Scientist: The target is an HTH iclR-type domain-containing protein from Enterobacterales, possibly just one domain of it: MYVTPTPAPFTSPNDSERTNLATILNTVDLRATAPRINVLHYLNTTDIPVTAEMVSRCVDLPLSTAYRTLTALEVTRLAGVTFGRGDVTRWFRFTPDTPQHCPACGQSLYGEYA

The starting binder is a nanobody, numbered sequentially along its chain: QVQLVESGGGLVQPGGSLRLSCAASGFLSSEYSVNWYRQVPGQGLEWVTSIFRNGNTLYADSVKGRFTVSRDNPKSTVSLQMNSLKPEDTGVYYCMATSLEDPFERHWGQGTQVTVSS

A model of the two together, with the target as the first chain:
Amino acid sequence: MYVTPTPAPFTSPNDSERTNLATILNTVDLRATAPRINVLHYLNTTDIPVTAEMVSRCVDLPLSTAYRTLTALEVTRLAGVTFGRGDVTRWFRFTPDTPQHCPACGQSLYGEYA
Amino acid sequence: QVQLVESGGGLVQPGGSLRLSCAASGFLSSEYSVNWYRQVPGQGLEWVTSIFRNGNTLYADSVKGRFTVSRDNPKSTVSLQMNSLKPEDTGVYYCMATSLEDPFERHWGQGTQVTVSS
């Protein structure tokens, strides 16, 4: 039986979580705006990589805001990218110990965009 | 506006050291974060380290404790000191500058080859 993974629903960070997320964002020189806090929180709590459309719907952001927020998290290494079915870009929480290559196939988990 | 040139690559023996430099044509303004990536033979691009506008740094676990990134804003340069080099550090090293106000803006250098081999 085949089962398609579904991302966890968004739950807002509490005050302590929001303060911690703001600290993380400031450490990588990002202003701790509400979209950035909420999207980073969503990446921390979801079990699977998510598309910008999923972020837009679940976090209740315009799609363009979701893309810009995810890209800012990506270039500061708070998020990583991978490609799913149909080459759709998906984002996940990245940390310095996150594997950068697929252990099964050796492919880079961080595709080249340029 | 921003043009980047990497230098300092070469051939070294395991355990050796190299110092890479990333120089910006004109200026590496305080508005840019600078990142080092490497293209590993037979694999894809790998993030190595970042230095942000506020001076904070991040390192991939594979290089932490061995590599040190620093910036000299008056000289518009970022340096990567690489110590205790291993064969798996072999690759083409690129610097990339990004403006965090427009995260789609990415400026890449052409790369410098680092080879760690007996």
């Amino acid at each position: 039986m085949y089962v398609t993974p579904t991302p966890a629903p968004f739950t807002s960070p509490n005050d302590s979580e929001r303060t911690n997320l703001a600290t993380i964002l400031n450490t990588v020189d990002l202003r701790a705006t509400a979209p950035r806090i909420n999207v980073l929180h969503y990446l921390n709590t979801t079990d699977i990589p998510v598309t910008a459309e999923m972020v837009s719907r679940c976090v209740d952001l315009p799609l363009s805001t979701a893309y810009r927020t995810l890209t800012a998290l990506e270039v500061t290494r708070l998020a990583g990218v991978t490609f799913g079915r149909g080459d759709v870009t998906r984002w996940f929480r990245f940390t310095p110990d996150t594997p950068q290559h697929c252990p099964a196939c050796g492919q880079s988990l961080y595709g080249e965009y340029a | 506006q921003v043009q980047l040139v990497e230098s300092g690559g070469g051939l070294v023996q395991p355990g050796g050291s190299l110092r890479l430099s990333c120089a910006a044509s004109g200026f590496l303004s305080s508005e840019y974060s600078v990142n080092w990536y490497r293209q590993v033979p037979g694999q894809g691009l790998e993030w190595v380290t970042s230095i942000f506008r506020n001076g904070n740094t991040l390192y991939a676990d594979s290089v932490k404790g061995r590599f040190t990134v620093s910036r000299d804003n008056p000289k518009s340069t970022v340096s990567l000191q690489m110590n205790s080099l291993k064969p798996e550090d072999t690759g083409v090293y690129y610097c990339m500058a990004t403006s965090l106000e427009d995260p789609f803006e990415r400026h890449w250098g052409q790369g410098t080859q680092v080879t760690v081999s007996s």

Where does it sit?

Colleague: All the structures and binding outcomes here come from computation, not measurement. The nanobody's CDR2 lies against target residues N26 to D29, where a helix runs into a loop. CDR3 covers the target's helical stretch from Y67 to T76, and the framework meets target loop residues R77, F94, P96, Q100 and H101. Each step mutates the baseline, the best design so far.

Scientist: Is the nanobody a worse binder after S29F+S99N?

Colleague: No, it is predicted to bind better, and becomes the baseline. Neither position, in CDR1 and CDR3 respectively, touches the target steadily before or after. Elsewhere, binder P103 gains contact with target R68, and binder R106 with target V75, so the benefit may be indirect.

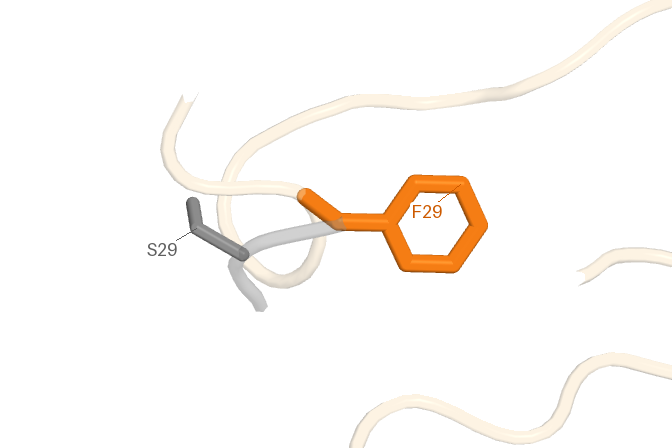
S29F, with no target residue near enough to draw; close-ups show old side chains in gray, new ones in orange and target residues in blue. Only one of the repeated predictions is pictured each time, with dashes for its possible hydrogen bonds; the text goes by what most predictions agree on, which may be fewer bonds.

Scientist: Would N54H+P103S disrupt binding?

Colleague: No, predicted binding looks undisturbed, and the baseline stays. In CDR2, histidine keeps the asparagine's hydrogen bond to the backbone of target N26 and adds one to T27. In CDR3, serine gives up the proline's contacts with target R68, T71 and A72. The changes may offset each other, or both may matter little.

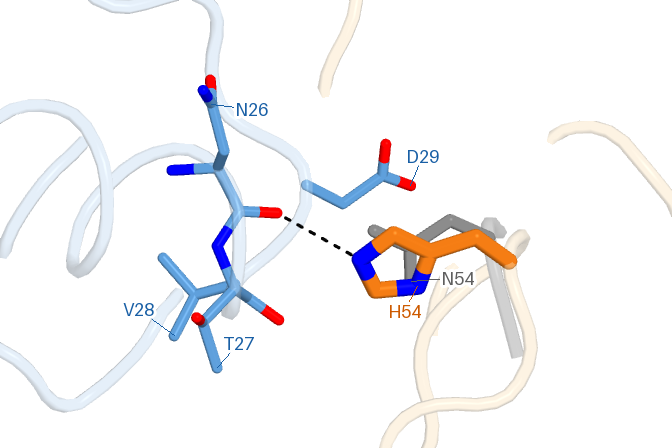
N54H beside target N26, T27, V28 and D29.

Scientist: What happens to affinity with S33Y+F52Y+T98V?

Colleague: Predicted affinity falls, so we keep the baseline. Y33 in CDR1 newly reaches target D29 and T76, Y52 in CDR2 adds a hydrogen bond to the T76 backbone, and V98 in CDR3 touches target V75 as threonine does. But binder L100 loses target D29, and binder P103 loses R68 and A72. The bulky Y33 may displace CDR3, though it isn't tested alone.

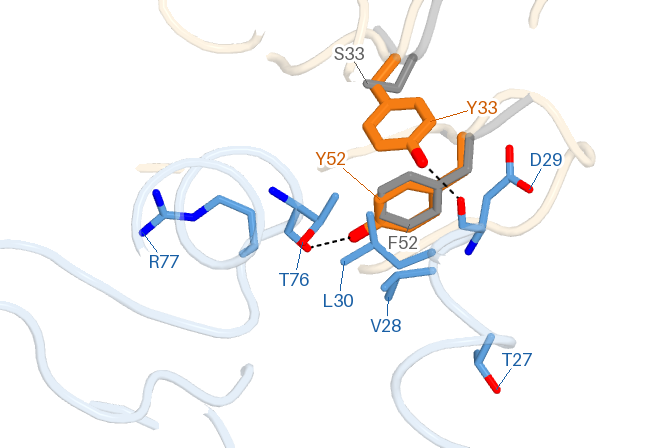
F52Y and S33Y near target V28, D29, L30 and T76.

Scientist: Is binding gained or reduced with L28I+F52Y+Y59I?

Colleague: Gained, in the prediction, and this is the new baseline. Y52 keeps its ring against target V28 and T76, while its hydroxyl can bond to the T76 backbone. Binder N35 gains a hydrogen bond to the backbone of target V75, and binder L58 meets target P96. I28 in CDR1 makes no steady contact, and position 59 in CDR2 only grazes P96 either way. The tyrosine is the likeliest contributor, but it isn't isolated.

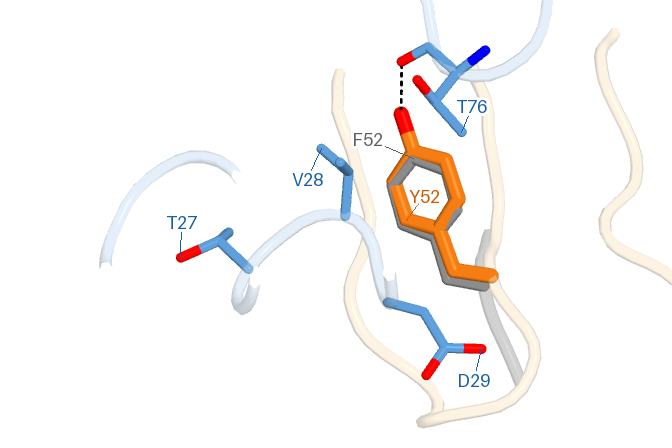
F52Y among target T27, V28, D29 and T76.

Scientist: Does L100V+P103R make it a worse binder?

Colleague: No, it is expected to bind about the same, so the baseline holds. Shortening CDR3's L100 to valine keeps contact with target L30 and trades D29 and T76 for A72 and V75, a largely nonpolar patch that should suit it. R103 finds no steady partner, again suggesting that the proline's contacts are dispensable.

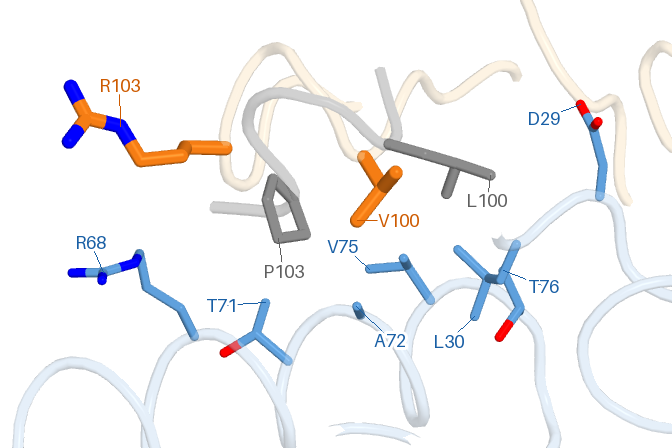
L100V and P103R with target D29, L30, R68, T71, A72, V75 and T76.

Scientist: Would T98L+R106L disrupt binding?

Colleague: Yes, predicted binding is severely disrupted, and the pair is dropped. L98 still touches target V75. R106 in CDR3 forms a salt bridge with target E74 and leans on V75, whereas leucine loses both and merely brushes target Y113. Losing that charge pair is a plausible cause, though the larger residue at 98 could contribute.

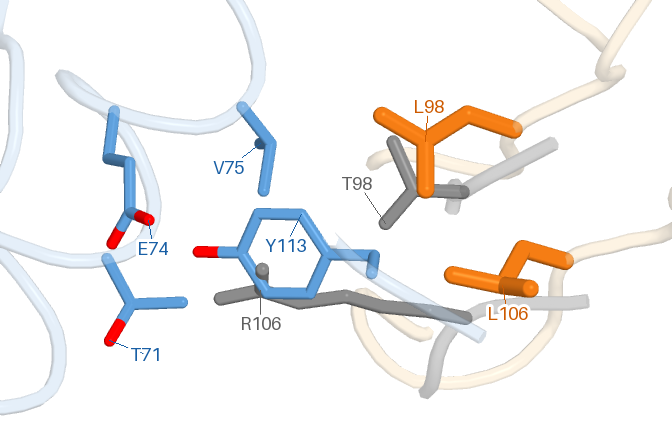
R106L and T98L near target T71, E74, V75 and Y113.

Scientist: What does F104D+R106I do to affinity?

Colleague: Computed affinity falls, and the baseline stays. CDR3's F104 rests against target Y67, R68 and T71, while the small, charged aspartate hardly reaches Y67 and T71. I106 touches target A114 but cannot pair with E74. Either loss could account for the drop.

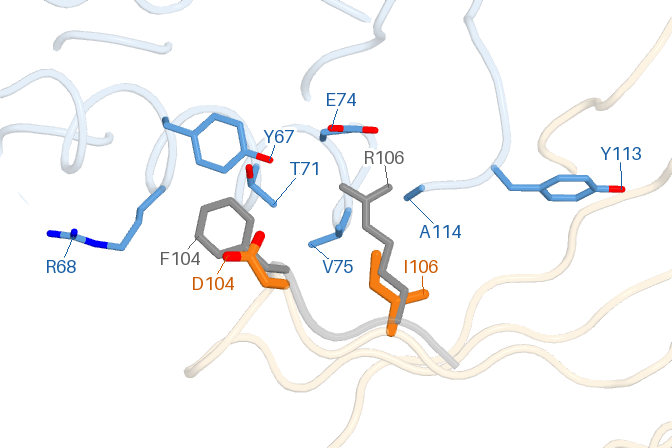
R106I and F104D with target Y67, R68, T71, E74, V75 and A114.

Scientist: Is binding gained or reduced with D102N+R106Y?

Colleague: Reduced, by prediction, so neither is kept. D102 in CDR3 only skims target R68, and asparagine has no steady contact. Y106 gives up target E74 and V75 for a faint touch on A114. With so little contact lost at 102, suspicion falls mainly on removing the arginine.

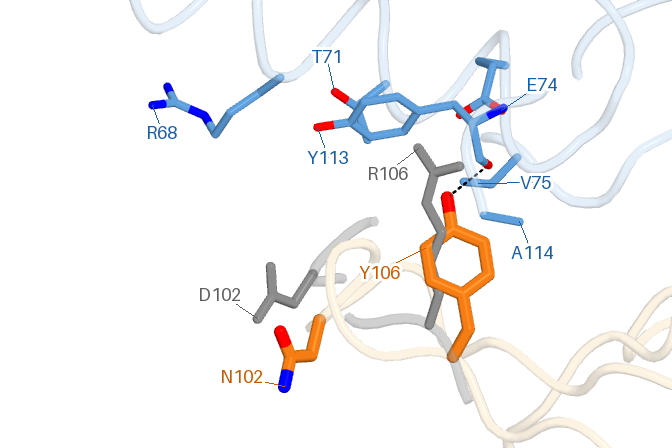
D102N and R106Y near target R68, E74, V75 and A114.

Scientist: Is it a worse binder after R53N+L100Q?

Colleague: No, modelled binding is about the same, and the baseline stands. In CDR2, N53 replaces a salt bridge to target D29 with a hydrogen bond. Q100 stays against target L30 and hydrogen-bonds to R36 and the D29 backbone. This edge of the site seems to accept neutral polar groups that find partners.

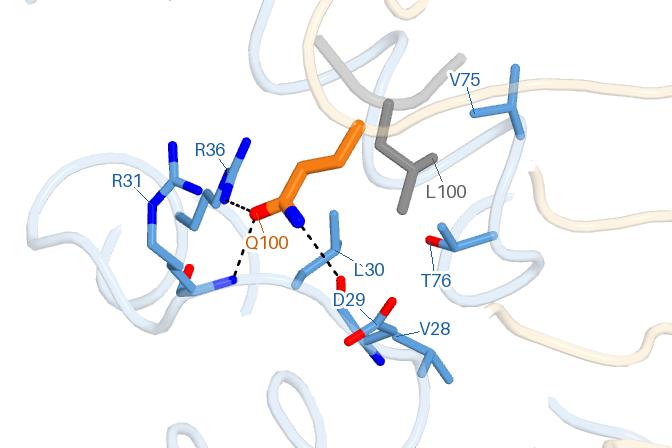
L100Q beside target D29, L30, R36 and T76.

Scientist: Would Y52F+N56T disrupt binding?

Colleague: Yes, the prediction is a large loss, so both are discarded. Phenylalanine still lies against target V28 and T76 but has no hydroxyl for the T76 backbone. In CDR2, T56 touches target T27 without the asparagine's hydrogen bond to its backbone. The links from binder N35 to target V75 and binder L58 to target P96 also vanish. Those backbone bonds may help seat the nanobody.

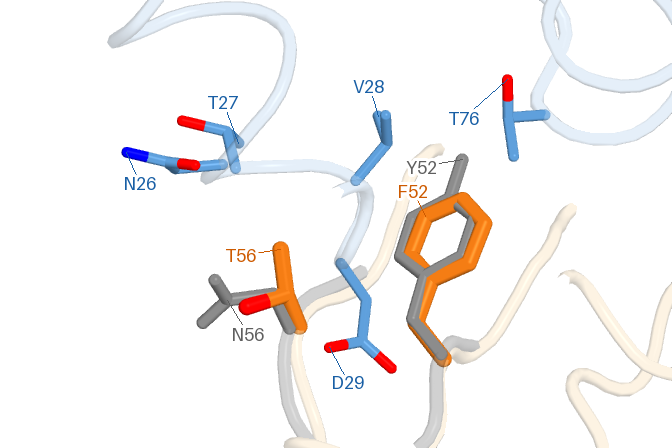
Y52F and N56T with target T27, V28, D29 and T76.

Scientist: What happens to affinity with L58Y+F104Y+R106L?

Colleague: Predicted affinity falls sharply, and the baseline is unchanged. The mutations alter the residues facing target P96, the Y67 patch and E74 all at once. No reliable bound arrangement emerges, so there are no new contacts to explain the result.

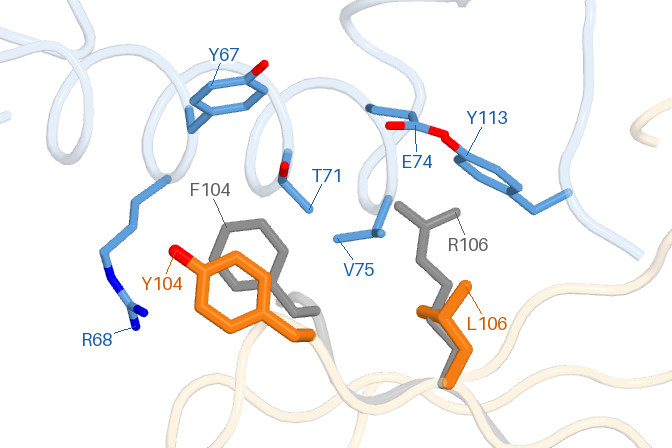
F104Y and R106L laid onto the earlier design's pose, near target Y67, R68, T71, E74 and V75.

Scientist: Is binding gained or reduced with S50D+Y52F+D102S?

Colleague: Reduced, according to the model, and we keep the baseline. In CDR2, S50 scarcely reaches target R77, while aspartate forms a salt bridge with it. S102 loses a marginal contact with target R68. F52 again lacks the bond to the target's T76 backbone, and the binder's N35 and L58 contacts go too. A new salt bridge evidently doesn't guarantee a net gain.

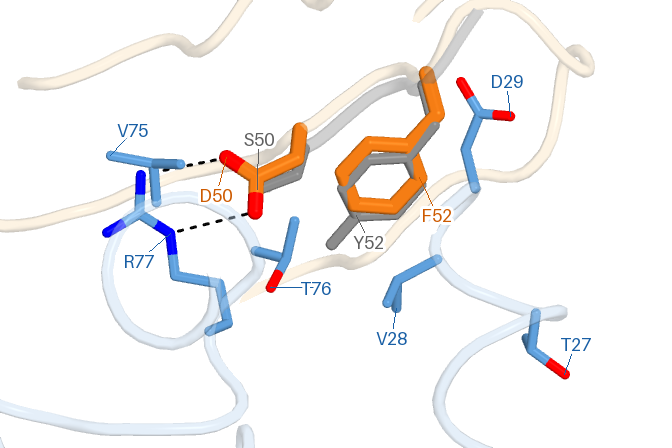
Y52F and S50D near target V28, D29, T76 and R77.

Scientist: Is it a worse binder after T98V+E105I?

Colleague: No, it is predicted to bind better, and takes over as the baseline. Valine is shaped like threonine but has a methyl in place of the hydroxyl, which may suit target V75. CDR3 position 105 has no steady contact as either residue. The contacts are essentially unchanged, so they don't reveal which mutation helps.

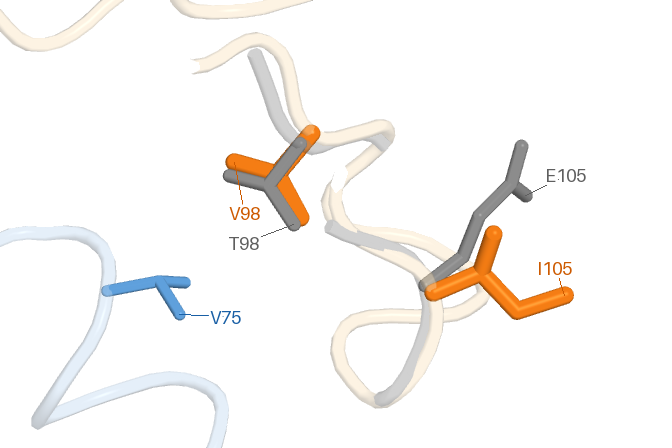
T98V and E105I with target V75.

Scientist: Would N54K+R106S disrupt binding?

Colleague: Yes, heavily in the prediction, so the baseline stays. K54 loses the hydrogen bond to the backbone of target N26 and bonds to D29 through its own backbone instead. S106 makes no steady contact, leaving target E74 without its salt bridge. That fits the other losses seen when binder R106 is replaced, though the lysine may share the blame.

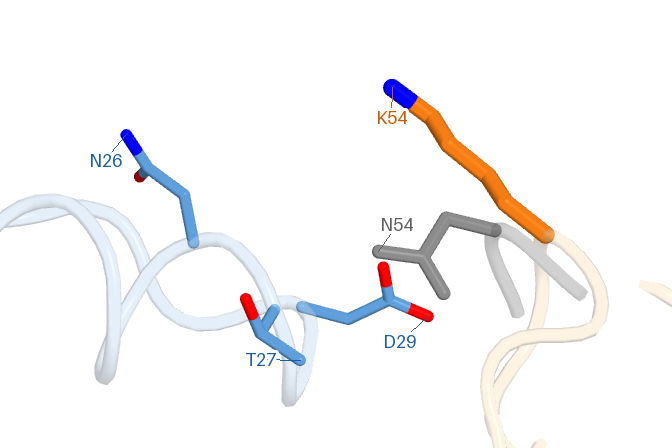
N54K beside target N26, T27 and D29.

Scientist: How does affinity respond to N54Q+L58S+L100M?

Colleague: It is predicted to fall, and none is carried forward. Q54 keeps the bond to the target's N26 backbone and adds one to T27. S58 loses the leucine's nonpolar contact with target P96 and only grazes V28. M100 holds target D29 and L30 but not T76. Since positions 54 and 100 tolerate some other changes, I suspect L58S.

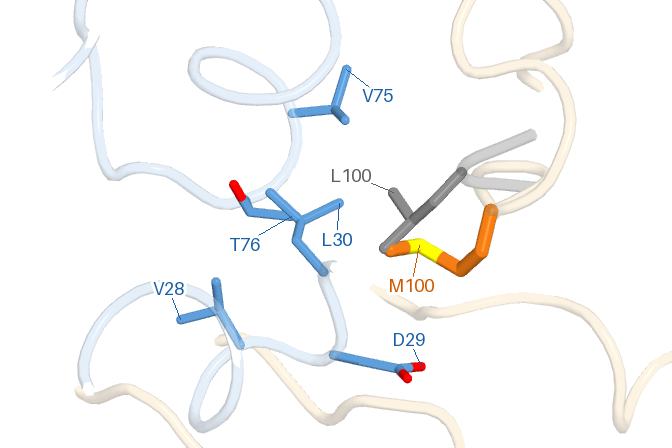
L100M among target D29, L30, V75 and T76.

Scientist: Is binding gained or reduced with N56R+L100Q+F104K?

Colleague: Greatly reduced, in the prediction, and the baseline remains. The model cannot place this variant with confidence. L100Q appears earlier without a net loss, which points toward the other mutations. Arginine replaces the asparagine bonded to target T27, and lysine puts a positive charge where the ring meets target R68, possibly repelling it.

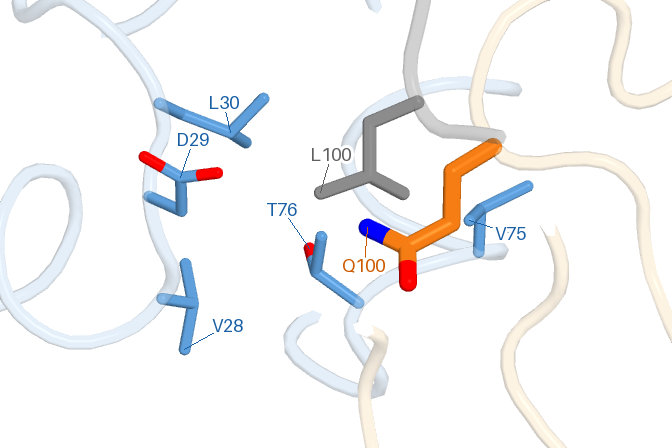
L100Q near target V28, D29, L30, V75 and T76.

Scientist: Is it a worse binder after Y52F+N56T+I59Y?

Colleague: Yes, it is expected to bind worse, so the baseline holds. Y59 has no steady contact, where isoleucine just brushes target P96. This time T56 keeps the hydrogen bond to the target's T27 backbone, yet F52 still lacks the one to T76, and the binder's N35 and L58 contacts disappear again. That strengthens the case for the tyrosine hydroxyl.

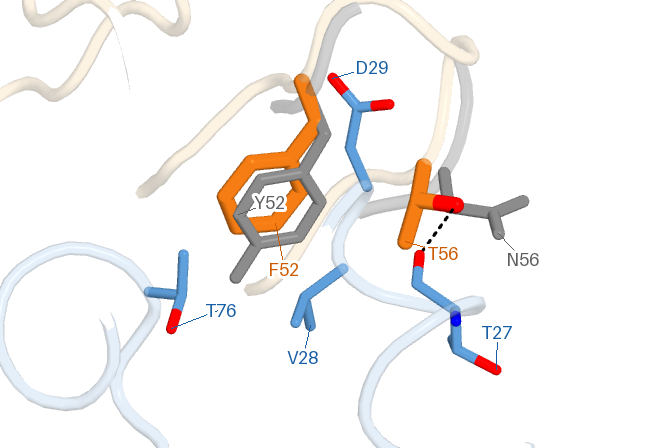
Y52F and N56T beside target T27, V28, D29 and T76.

Scientist: Would Y52T+R53P disrupt binding?

Colleague: Yes, predicted binding is disrupted, and both are dropped. T52 hydrogen-bonds to target D29 but no longer reaches T76. P53 touches D29 without a salt bridge, and binder N54 shifts its bonding from target N26 to D29. The missing ring and a proline-constrained CDR2 could both matter.

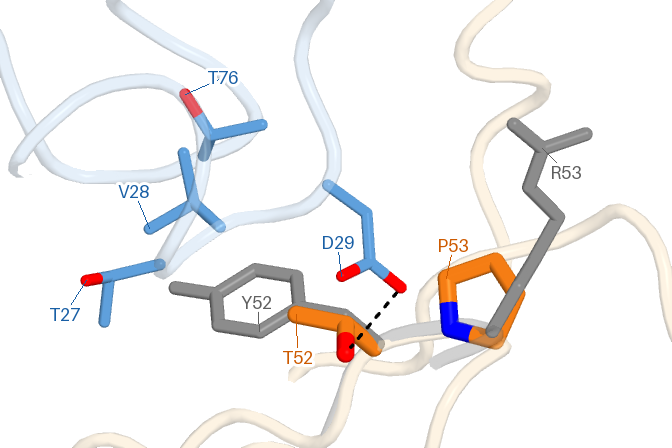
Y52T and R53P with target T27, V28, D29 and T76.

Scientist: What happens to affinity with V98T+N99S+P103L?

Colleague: Predicted affinity holds steady, and the baseline stays. T98 still touches target V75, and S99 just grazes it. L103 keeps target T71 and A72 and swaps R68 for V75. Either the leucine compensates for the reversions, or V98 and N99 contribute little to the earlier gains.

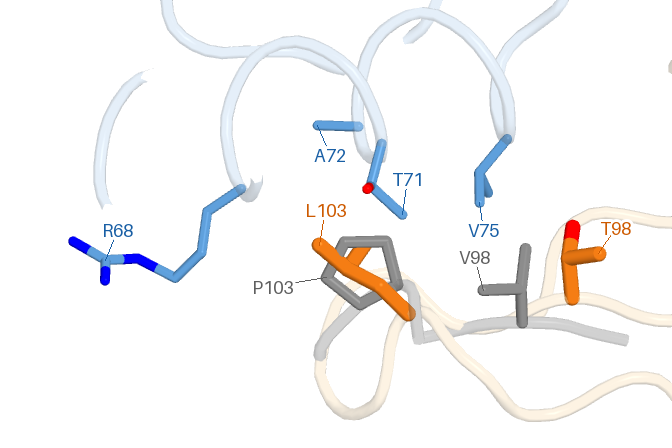
P103L and V98T near target R68, T71, A72 and V75.

Scientist: Which design comes out best overall?

Colleague: The one carrying L28I+S29F+F52Y+Y59I+T98V+S99N+E105I. It has a confidently modelled interface and is predicted to bind far better than the start: QVQLVESGGGLVQPGGSLRLSCAASGFIFSEYSVNWYRQVPGQGLEWVTSIYRNGNTLIADSVKGRFTVSRDNPKSTVSLQMNSLKPEDTGVYYCMAVNLEDPFIRHWGQGTQVTVSS

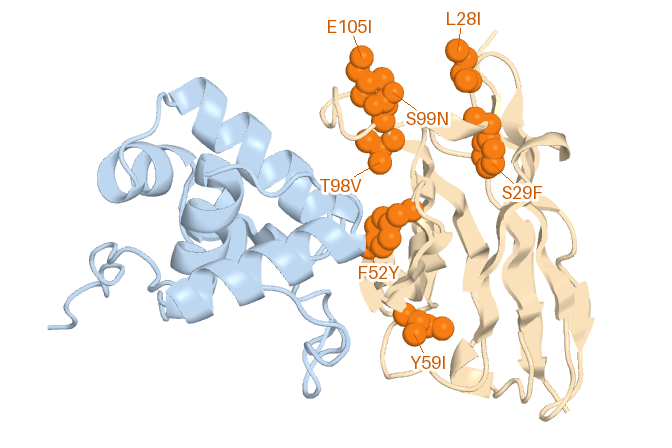
The final complex, with the target in pale blue, the binder in pale orange and side chains that differ from the start as orange spheres.

Scientist: So what does this target want from a binder?

Colleague: The predictions favor arginine at binder position 106, paired with target E74, and tyrosine at 52, covering target V28 and bonding to the T76 backbone. Every variant that replaces either fares worse, though always alongside other mutations. More tentatively, they favor phenylalanine at 104 against target Y67, R68 and T71, leucine at 58 against target P96, and hydrogen-bonding side chains at 54 and 56 for the target's N26 and T27 backbone. Valine or threonine at 98 suits target V75. Framework Q43, E46, W47 and D61 also carry the interface, but go untested.

Binder positions 53, 100 and 103 accept some substitutions. The predictions argue against a charge at 104, and possibly against bulk at 33 or proline at 53. Above all, they disfavor giving up the hold on target E74 or T76, even when new contacts appear elsewhere.